Variants of a nanobody against a NifU N-terminal domain protein

The target was the NIF system FeS cluster assembly NifU N-terminal domain-containing protein from Pseudomonadota.

Target sequence, possibly a single domain of the protein: MSDQIYQERIVALAKAKTGAGKLENPTRTARRDNPLCGDRVIVDVRLDGEGRIAEIGHQVRGCLLCQASASALSAVAVGRDAAGIAELRHDAERALGREPGETHEPFDAFAPVAAHKSRQECVLLPLEALKDALA

Starting nanobody, numbered sequentially rather than by an antibody scheme: QVQLQESGGGLVQPGGSLRLSCAASGFTVSDNAMYWVRQAPEKGLEWVSVIQYYDGKTYYADSVKGRFTVSRDNAKNTLYLQMNSLKPEDAAQYYCAKPGNGDGGGGATVRGQGTQVTVSS

The predicted pose of the binder on its target:
């Protein structure tokens, strides 16, 4: 029963509220909704001239998993371009059992969600919003 | 209470070196991705480097790779940027920063006041 430890990491990520808030005059903003669970994510980014994230902010209305995912993403997004964010998406997909391979921090925290397919979309929603903001 | 204070900027000749410091208070540096950004006059904010919290790995913008080194001293709660082989295009106000905690009055991002680096012959 190691699920309790992973649940504690998910709760800690959500409570950290890393990157929560609006950016003033962002380069791009994107929104994604999950109609099944009612989650909403808005992601603001400031991009530099090379397309790398210099600042990130988010506003989440949603479940614990969505809040934790947005926090995890914000903890590691700075300095990445679109390809770097795609790498994080692969880490999340691997943790969720949706593709083979090794996952890494911080998205390895979501490995317990692999057994709950209906909840996996909550984990992916902030990544989808950020992908849209970078497009 | 969360504060970052940069220091160590100054005037150097091309090819010279500087070491920037960023003293942190109100939080633990090793618990956060810590990064440097810079802003030259009439330019947007440019990301320079990051040191990740979970594995300590460092990443750099292509323009500074091989010349700059980011590091942290966890005992002093301080972030550093060693800048070698400085070029005129490195002249900027340099800020250290971290992702914010949402509620701390700092919003989505926390950064200091910056320190000026000037490169001229």
């Amino acid at each position: 029963m190691s699920d309790q430890i992973y649940q504690e990491r998910i709760v800690a990520l959500a409570k950290a509220k890393t990157g929560a808030g609006k950016l003033e005059n962002p380069t791009r903003t994107a929104r994604r909704d999950n109609p099944l669970c009612g989650d909403r994510v808005i992601v603001d980014v400031r991009l530099d001239g090379e397309g790398r994230i210099a600042e990130i902010g988010h506003q989440v209305r949603g479940c614990l998993l969505c809040q934790a995912s947005a926090s995890a993403l914000s903890a590691v997004a700075v300095g990445r371009d679109a390809a770097g964010i795609a790498e994080l998406r692969h880490d999340a997909e691997r943790a969720l059992g949706r593709e083979p391979g090794e996952t890494h921090e911080p998205f390895d925290a979501f490995a317990p969600v692999a057994a709950h397919k209906s909840r996996q979309e909550c984990v992916l929603l902030p990544l989808e919003a950020l992908k849209d903001a970078l497009a | 209470q969360v504060q970052l204070q940069e220091s160590g900027g100054g005037l150097v000749q091309p090819g010279g070196s500087l070491r920037l410091s960023c003293a942190a208070s109100g939080f633990t540096v090793s618990d956060n991705a810590m990064y440097w950004v810079r802003q030259a006059p009439e330019k947007g904010l440019e990301w320079v480097s990051v040191i990740q919290y979970y594995d300590g790995k460092t990443y750099y913008a292509d323009s500074v790779k091989g010349r700059f080194t980011v590091s942290r001293d966890n005992a002093k709660n301080t972030l550093y940027l060693q800048m070698n082989s400085l070029k005129p295009e490195d002249a900027a106000q340099y800020y250290c920063a971290k992702p914010g905690n949402g509620d701390g009055g700092g919003g989505a991002t926390v950064r200091g006041q910056g320190t000026q680096v000037t490169v001229s012959s």

All structures and effects on binding described here were computed, and none was measured.

The first mutant carried A108K in the binder's CDR3, where the alanine had rested against target G21. It scored far below the starting design, which remained the baseline. The lysine variant could not be placed reliably on the target. Because glycine has no side chain, a partner can approach its backbone closely, and a long, charged lysine probably did not fit where a methyl group had.

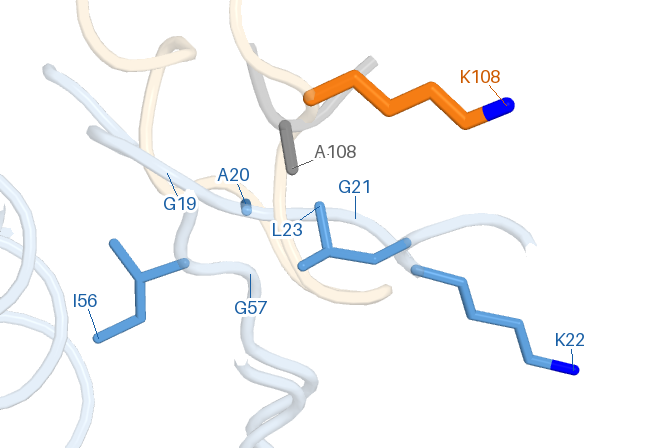
A108K laid onto the earlier design's pose near target G19, G21 and L23, with the old side chain in gray, the new one in orange and target residues in blue. Dashes in these pictures mark polar contacts in a single prediction; the text follows the consensus of the predictions, so the two can differ.

In CDR2, the swap Q52G removed a glutamine side chain that lay against target V76. This was predicted to weaken binding greatly, and no dependable binding arrangement emerged. Loss of the valine contact was a likely cause, although glycine may also have made the loop more flexible.

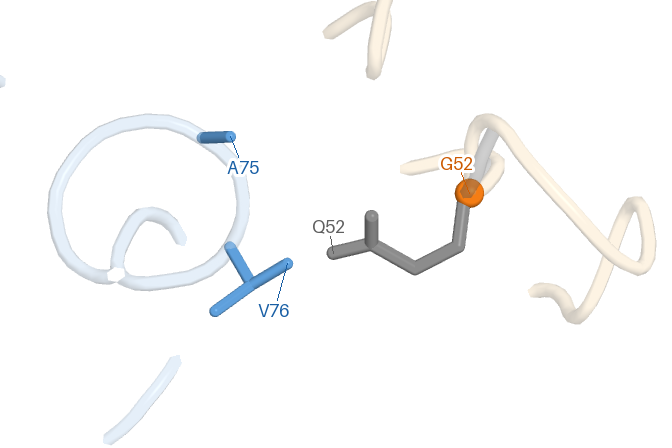
Q52G laid onto the earlier design's pose, beside target A75 and V76.

T109R replaced a CDR3 threonine that both touched target E55 and formed a hydrogen bond with it. The mutant ranked far worse than the baseline, and its position on the target was uncertain. Arginine can pair with glutamate, but its charged group lies much farther from the backbone than a threonine hydroxyl does. The short-range fit apparently mattered more than opposite charge.

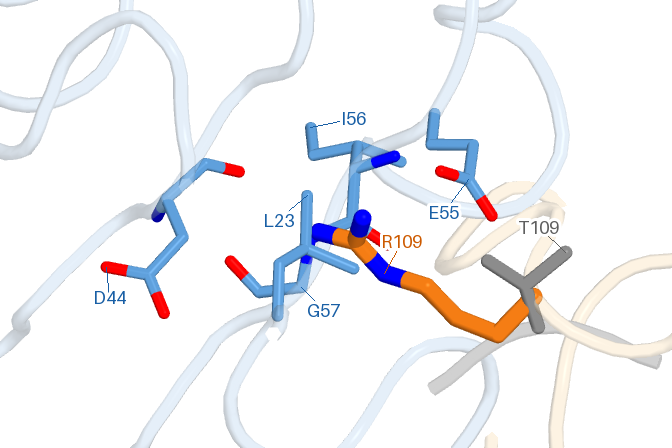
T109R superimposed on the earlier design's pose, near target D44, E55 and I56.

The binder's Y54, in CDR2, leaned on target V76 and E105 before the swap Y54A. The modelled interface deteriorated sharply. The alanine made no consistent contact, and binder D55 now lay near target E105, bringing two negative charges together. Binder W47 gained a contact with target V78 but lost its backbone hydrogen bond to target D48. These changes suggested that the tyrosine had helped to set the orientation of the whole nanobody.

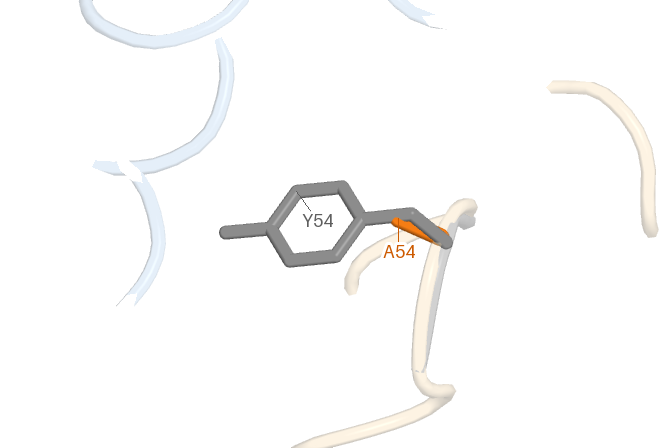
Close-up of Y54A, with the old binder laid onto the new pose.

N101R lengthened a CDR3 residue that had only grazed target A16 and K17. It scored below the baseline, and the arginine found no lasting partner on the target. A positive charge near target K17 may have been unfavorable, with no new interaction to offset it.

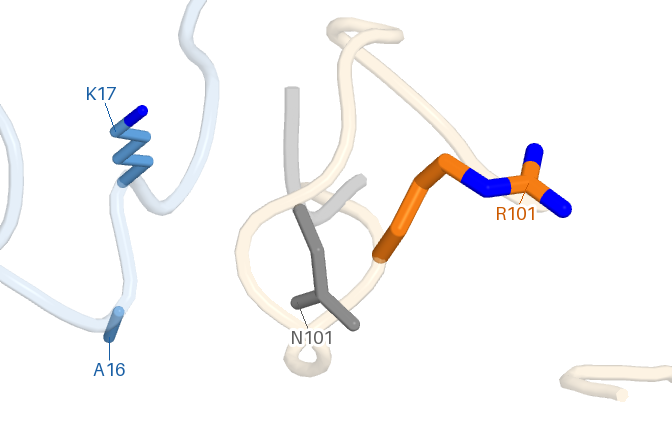
N101R beside target A16 and K17.

Also in CDR3, D103E added one methylene group to an aspartate that formed a salt bridge with target K17. This mutant ranked better and became the baseline, so E103 was carried forward. The glutamate neither kept the salt bridge nor settled against another target residue. The contacts therefore did not explain the gain, though they suggested that the salt bridge was dispensable.

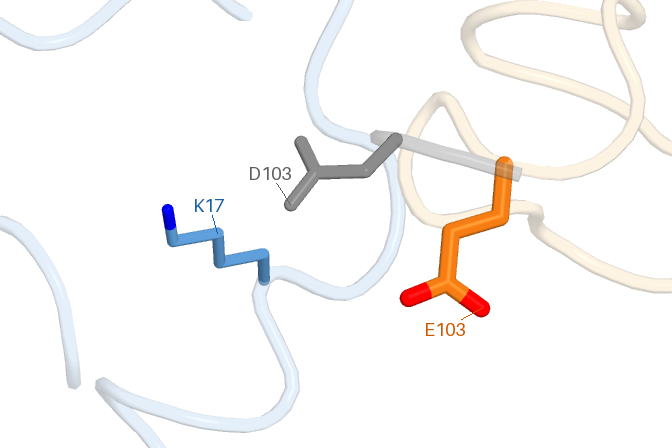
D103E and target K17.

On this baseline, G100H put a side chain on a CDR3 glycine whose backbone was hydrogen-bonded to that of target G19. A large loss of binding strength was predicted. The backbone bond nevertheless survived, and binder N101 added a hydrogen bond to target T18, so lost contacts were not an evident cause. Glycine permits backbone angles that are costly for other residues, and the loop may have relied on that freedom.

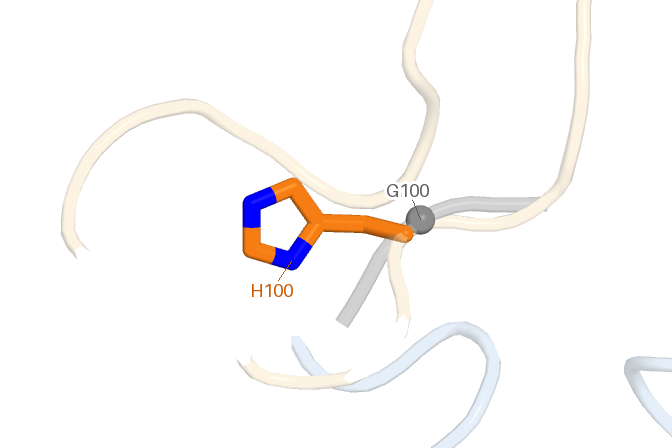
Close-up of G100H in the binder.

The swap A108R introduced arginine at the binder alanine that sat against target G21. The mutant scored far below the baseline and gave no trustworthy model of the complex. As with lysine, a long, positive side chain seemed hard to accommodate so near the target's backbone.

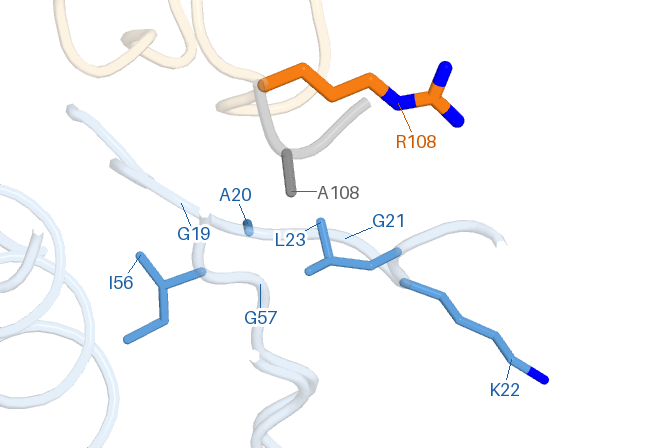
A108R among target G19, G21, K22, L23 and I56.

In CDR1, Y35M exchanged the tyrosine that contacted target V78 for methionine. It ranked far worse, and how it would sit on the target was left unresolved. Methionine is hydrophobic enough to suit a valine, but its flexible chain probably could not stand in for a broad, rigid ring.

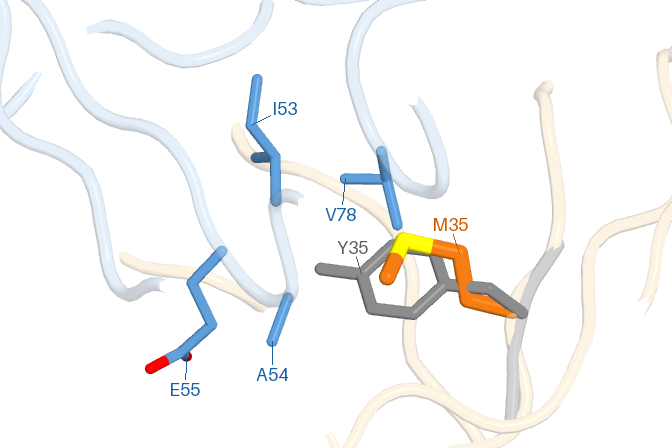
Y35M laid onto the earlier design's pose, near target A54, E55 and V78.

N101R was then tested in the E103 background, where the binder's asparagine lightly brushed target A16, K17 and A20. The swap was again predicted to weaken binding. This time the arginine made marginal contact with target K15, A16 and K17. Its proximity to two lysines supported the inference that this patch disfavored added positive charge.

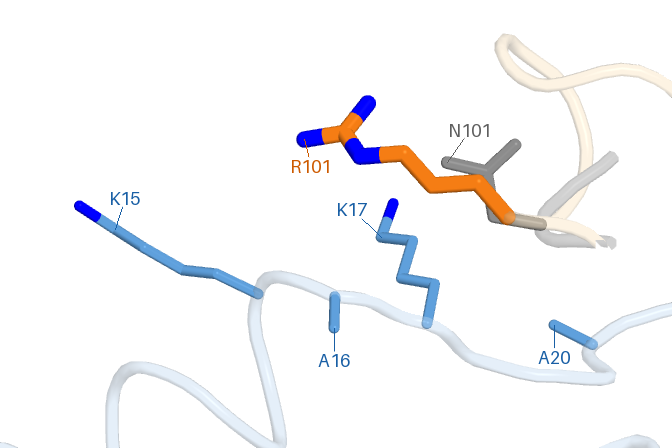
N101R with target K15, A16, K17 and A20.

A108L placed an uncharged, hydrophobic leucine at the binder position that touched target G21. The result fell far below the baseline, with no reliable placement of the nanobody. Charge alone could therefore not account for the losses at this position, and bulk was the simplest explanation common to lysine, arginine and leucine.

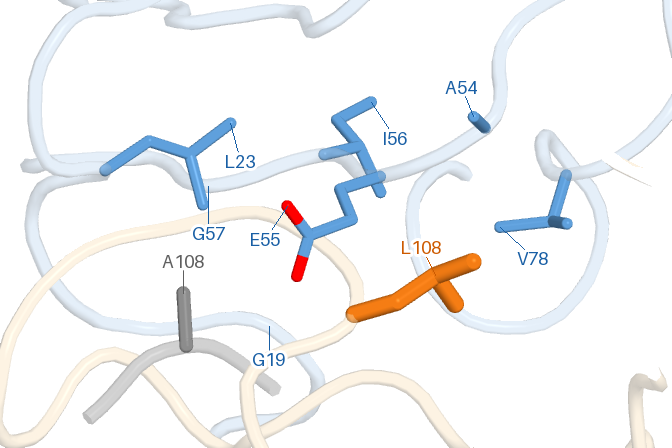
A108L superimposed on the earlier design's pose, near target G19, L23, I56 and V78.

With Y35V, a compact, branched side chain took the place of the binder tyrosine lying against target V78. Predicted binding weakened greatly, and the bound arrangement was again uncertain. Together with the methionine result, this suggested that hydrophobicity was not enough and that the site needed the size or shape of tyrosine.

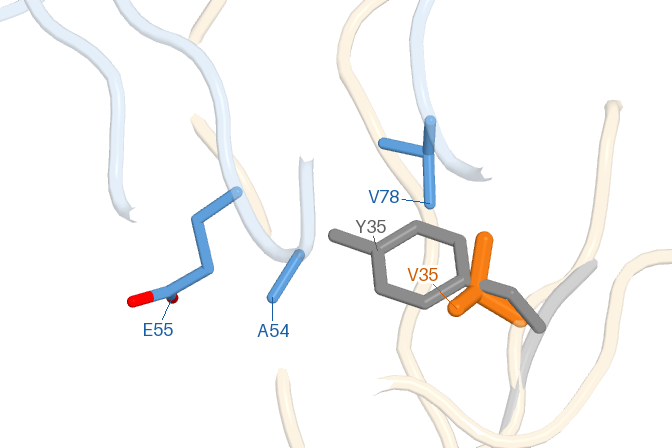
Y35V laid onto the earlier design's pose, beside target A54, E55 and V78.

Y53L changed a CDR2 tyrosine that made only glancing contact with target A75, V76, E105 and P106. The modelled interface improved, and the mutant, carrying both L53 and E103, became the baseline. The leucine still skimmed target A75 and V76, while the neighboring binder Q52 gained a hydrogen bond to the backbone of V76. The benefit may thus have been indirect, with the smaller residue letting the loop settle so that the glutamine could reach its partner.

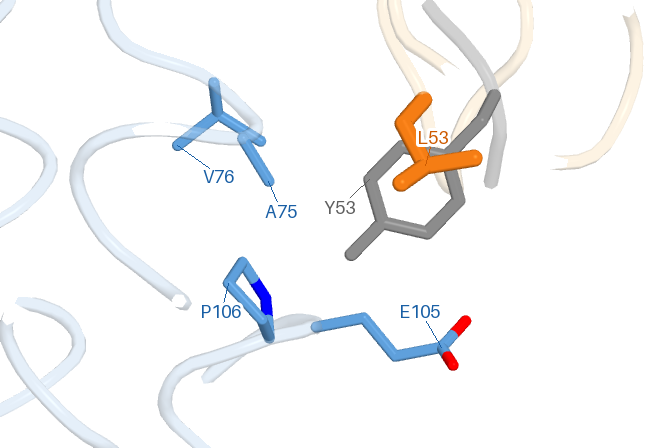
Y53L near target A75, V76, E105 and P106.

A108R was repeated on this baseline, in which the binder's alanine still met target G21. Once more it ranked far worse. Here the arginine lay against target L23, and binder D62 came into contact with target E50, while binder L45 lost its contact with target E55. Making room for the arginine appeared to shift the nanobody's framework, consistent with a shortage of space at position 108.

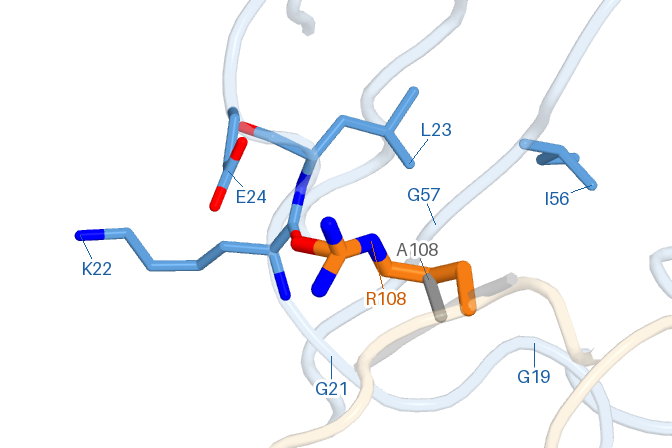
A108R with target G21, K22, L23, E24 and I56.

G100E introduced an acidic side chain at the binder glycine that shared a main-chain hydrogen bond with target G19. The modelled interface deteriorated markedly. As with histidine, the hydrogen bond persisted, and the contacts offered no explanation. Similar losses from two such different residues pointed to a need for the flexibility or small size of glycine.

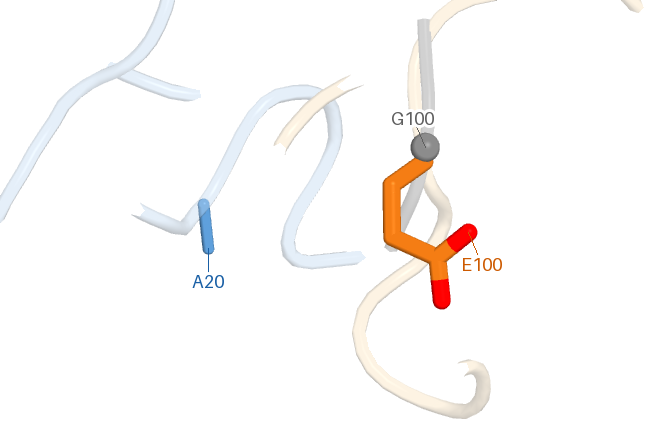
G100E beside target A20.

In CDR1, A33F greatly enlarged an alanine that had scarcely reached target A75. The mutant scored about level with the baseline and was not carried forward. The phenylalanine pressed against target A75, V76 and V78, but binder Q52 lost its hydrogen bond to the V76 backbone. The added hydrophobic contact and the lost polar interaction may have roughly cancelled.

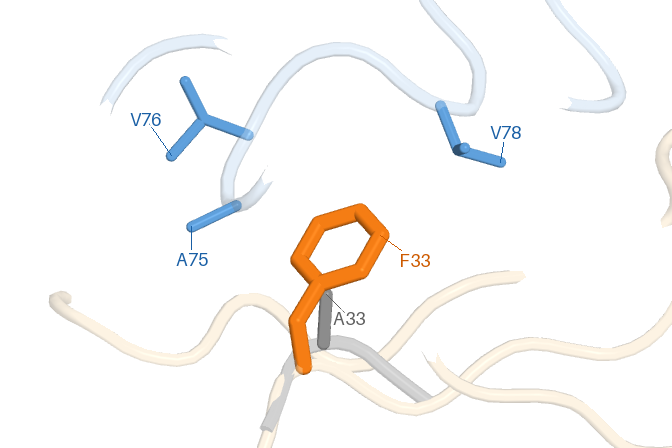
A33F with target A75, V76 and V78.

Q52M substituted methionine for the CDR2 glutamine, which in this baseline touched target V76 and formed hydrogen bonds to the backbone at V76 and V78. It ranked worse. Methionine kept the contact with V76 but made neither hydrogen bond, and binder N101 came to rest against target K17. A side chain of similar length could apparently fill the space without replacing the contribution of the amide.

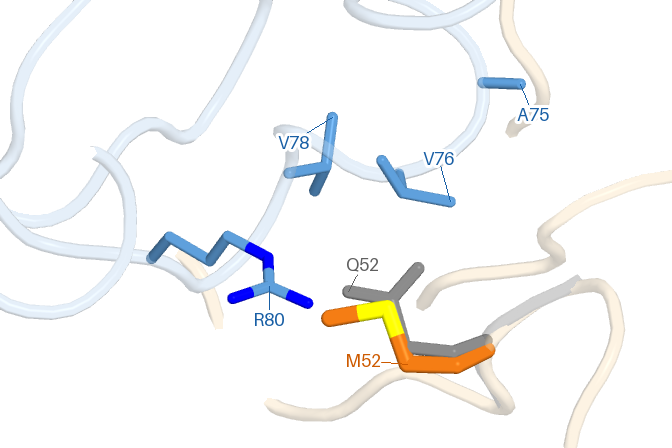
Q52M near target A75, V76, V78 and R80.

The best design of the series combined Y53L and D103E. It ranked far better than the starting nanobody, and its interface was predicted with confidence.

Its sequence was: QVQLQESGGGLVQPGGSLRLSCAASGFTVSDNAMYWVRQAPEKGLEWVSVIQLYDGKTYYADSVKGRFTVSRDNAKNTLYLQMNSLKPEDAAQYYCAKPGNGEGGGGATVRGQGTQVTVSS

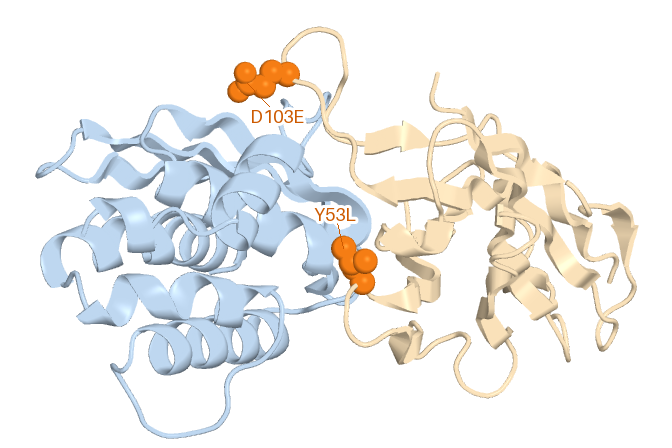
The whole final complex, with the target in pale blue, the binder in pale orange and the side chains changed by Y53L and D103E as orange spheres.

Taken together, the predictions favored a binder that met the region around target V76 and V78 with both aromatic surface and hydrogen bonds. Tyrosine was preferred to the alternatives tried at binder positions 35 and 54, the first against target V78 and the second against target V76, E105 and P106. Glutamine was favored at position 52, where its amide reached the target's backbone, and leucine was preferred to tyrosine beside it. The framework also carried part of the modelled interface. Binder L45 lay against target R46 and E55, while binder W47 contacted target R52, A54 and G79 and made a backbone hydrogen bond to D48. Neither position was varied, nor was binder D62, which sat near the like charge of target E50.

Along the target loop from T18 to G21, the predictions favored a compact CDR3: the unvaried P99 against target T18, glycine at position 100 against target G19 and alanine at position 108 against target G21. Nearby, the short, hydrogen-bonding threonine at binder position 109 suited target E55, and glutamate was preferred to aspartate at position 103 despite making no stable contact. The changes to avoid, by these predictions, were larger side chains at binder positions 100, 108 and 109, arginine at position 101 beside the target's lysines, and removal of the rings at 35 and 54 or the amide at 52.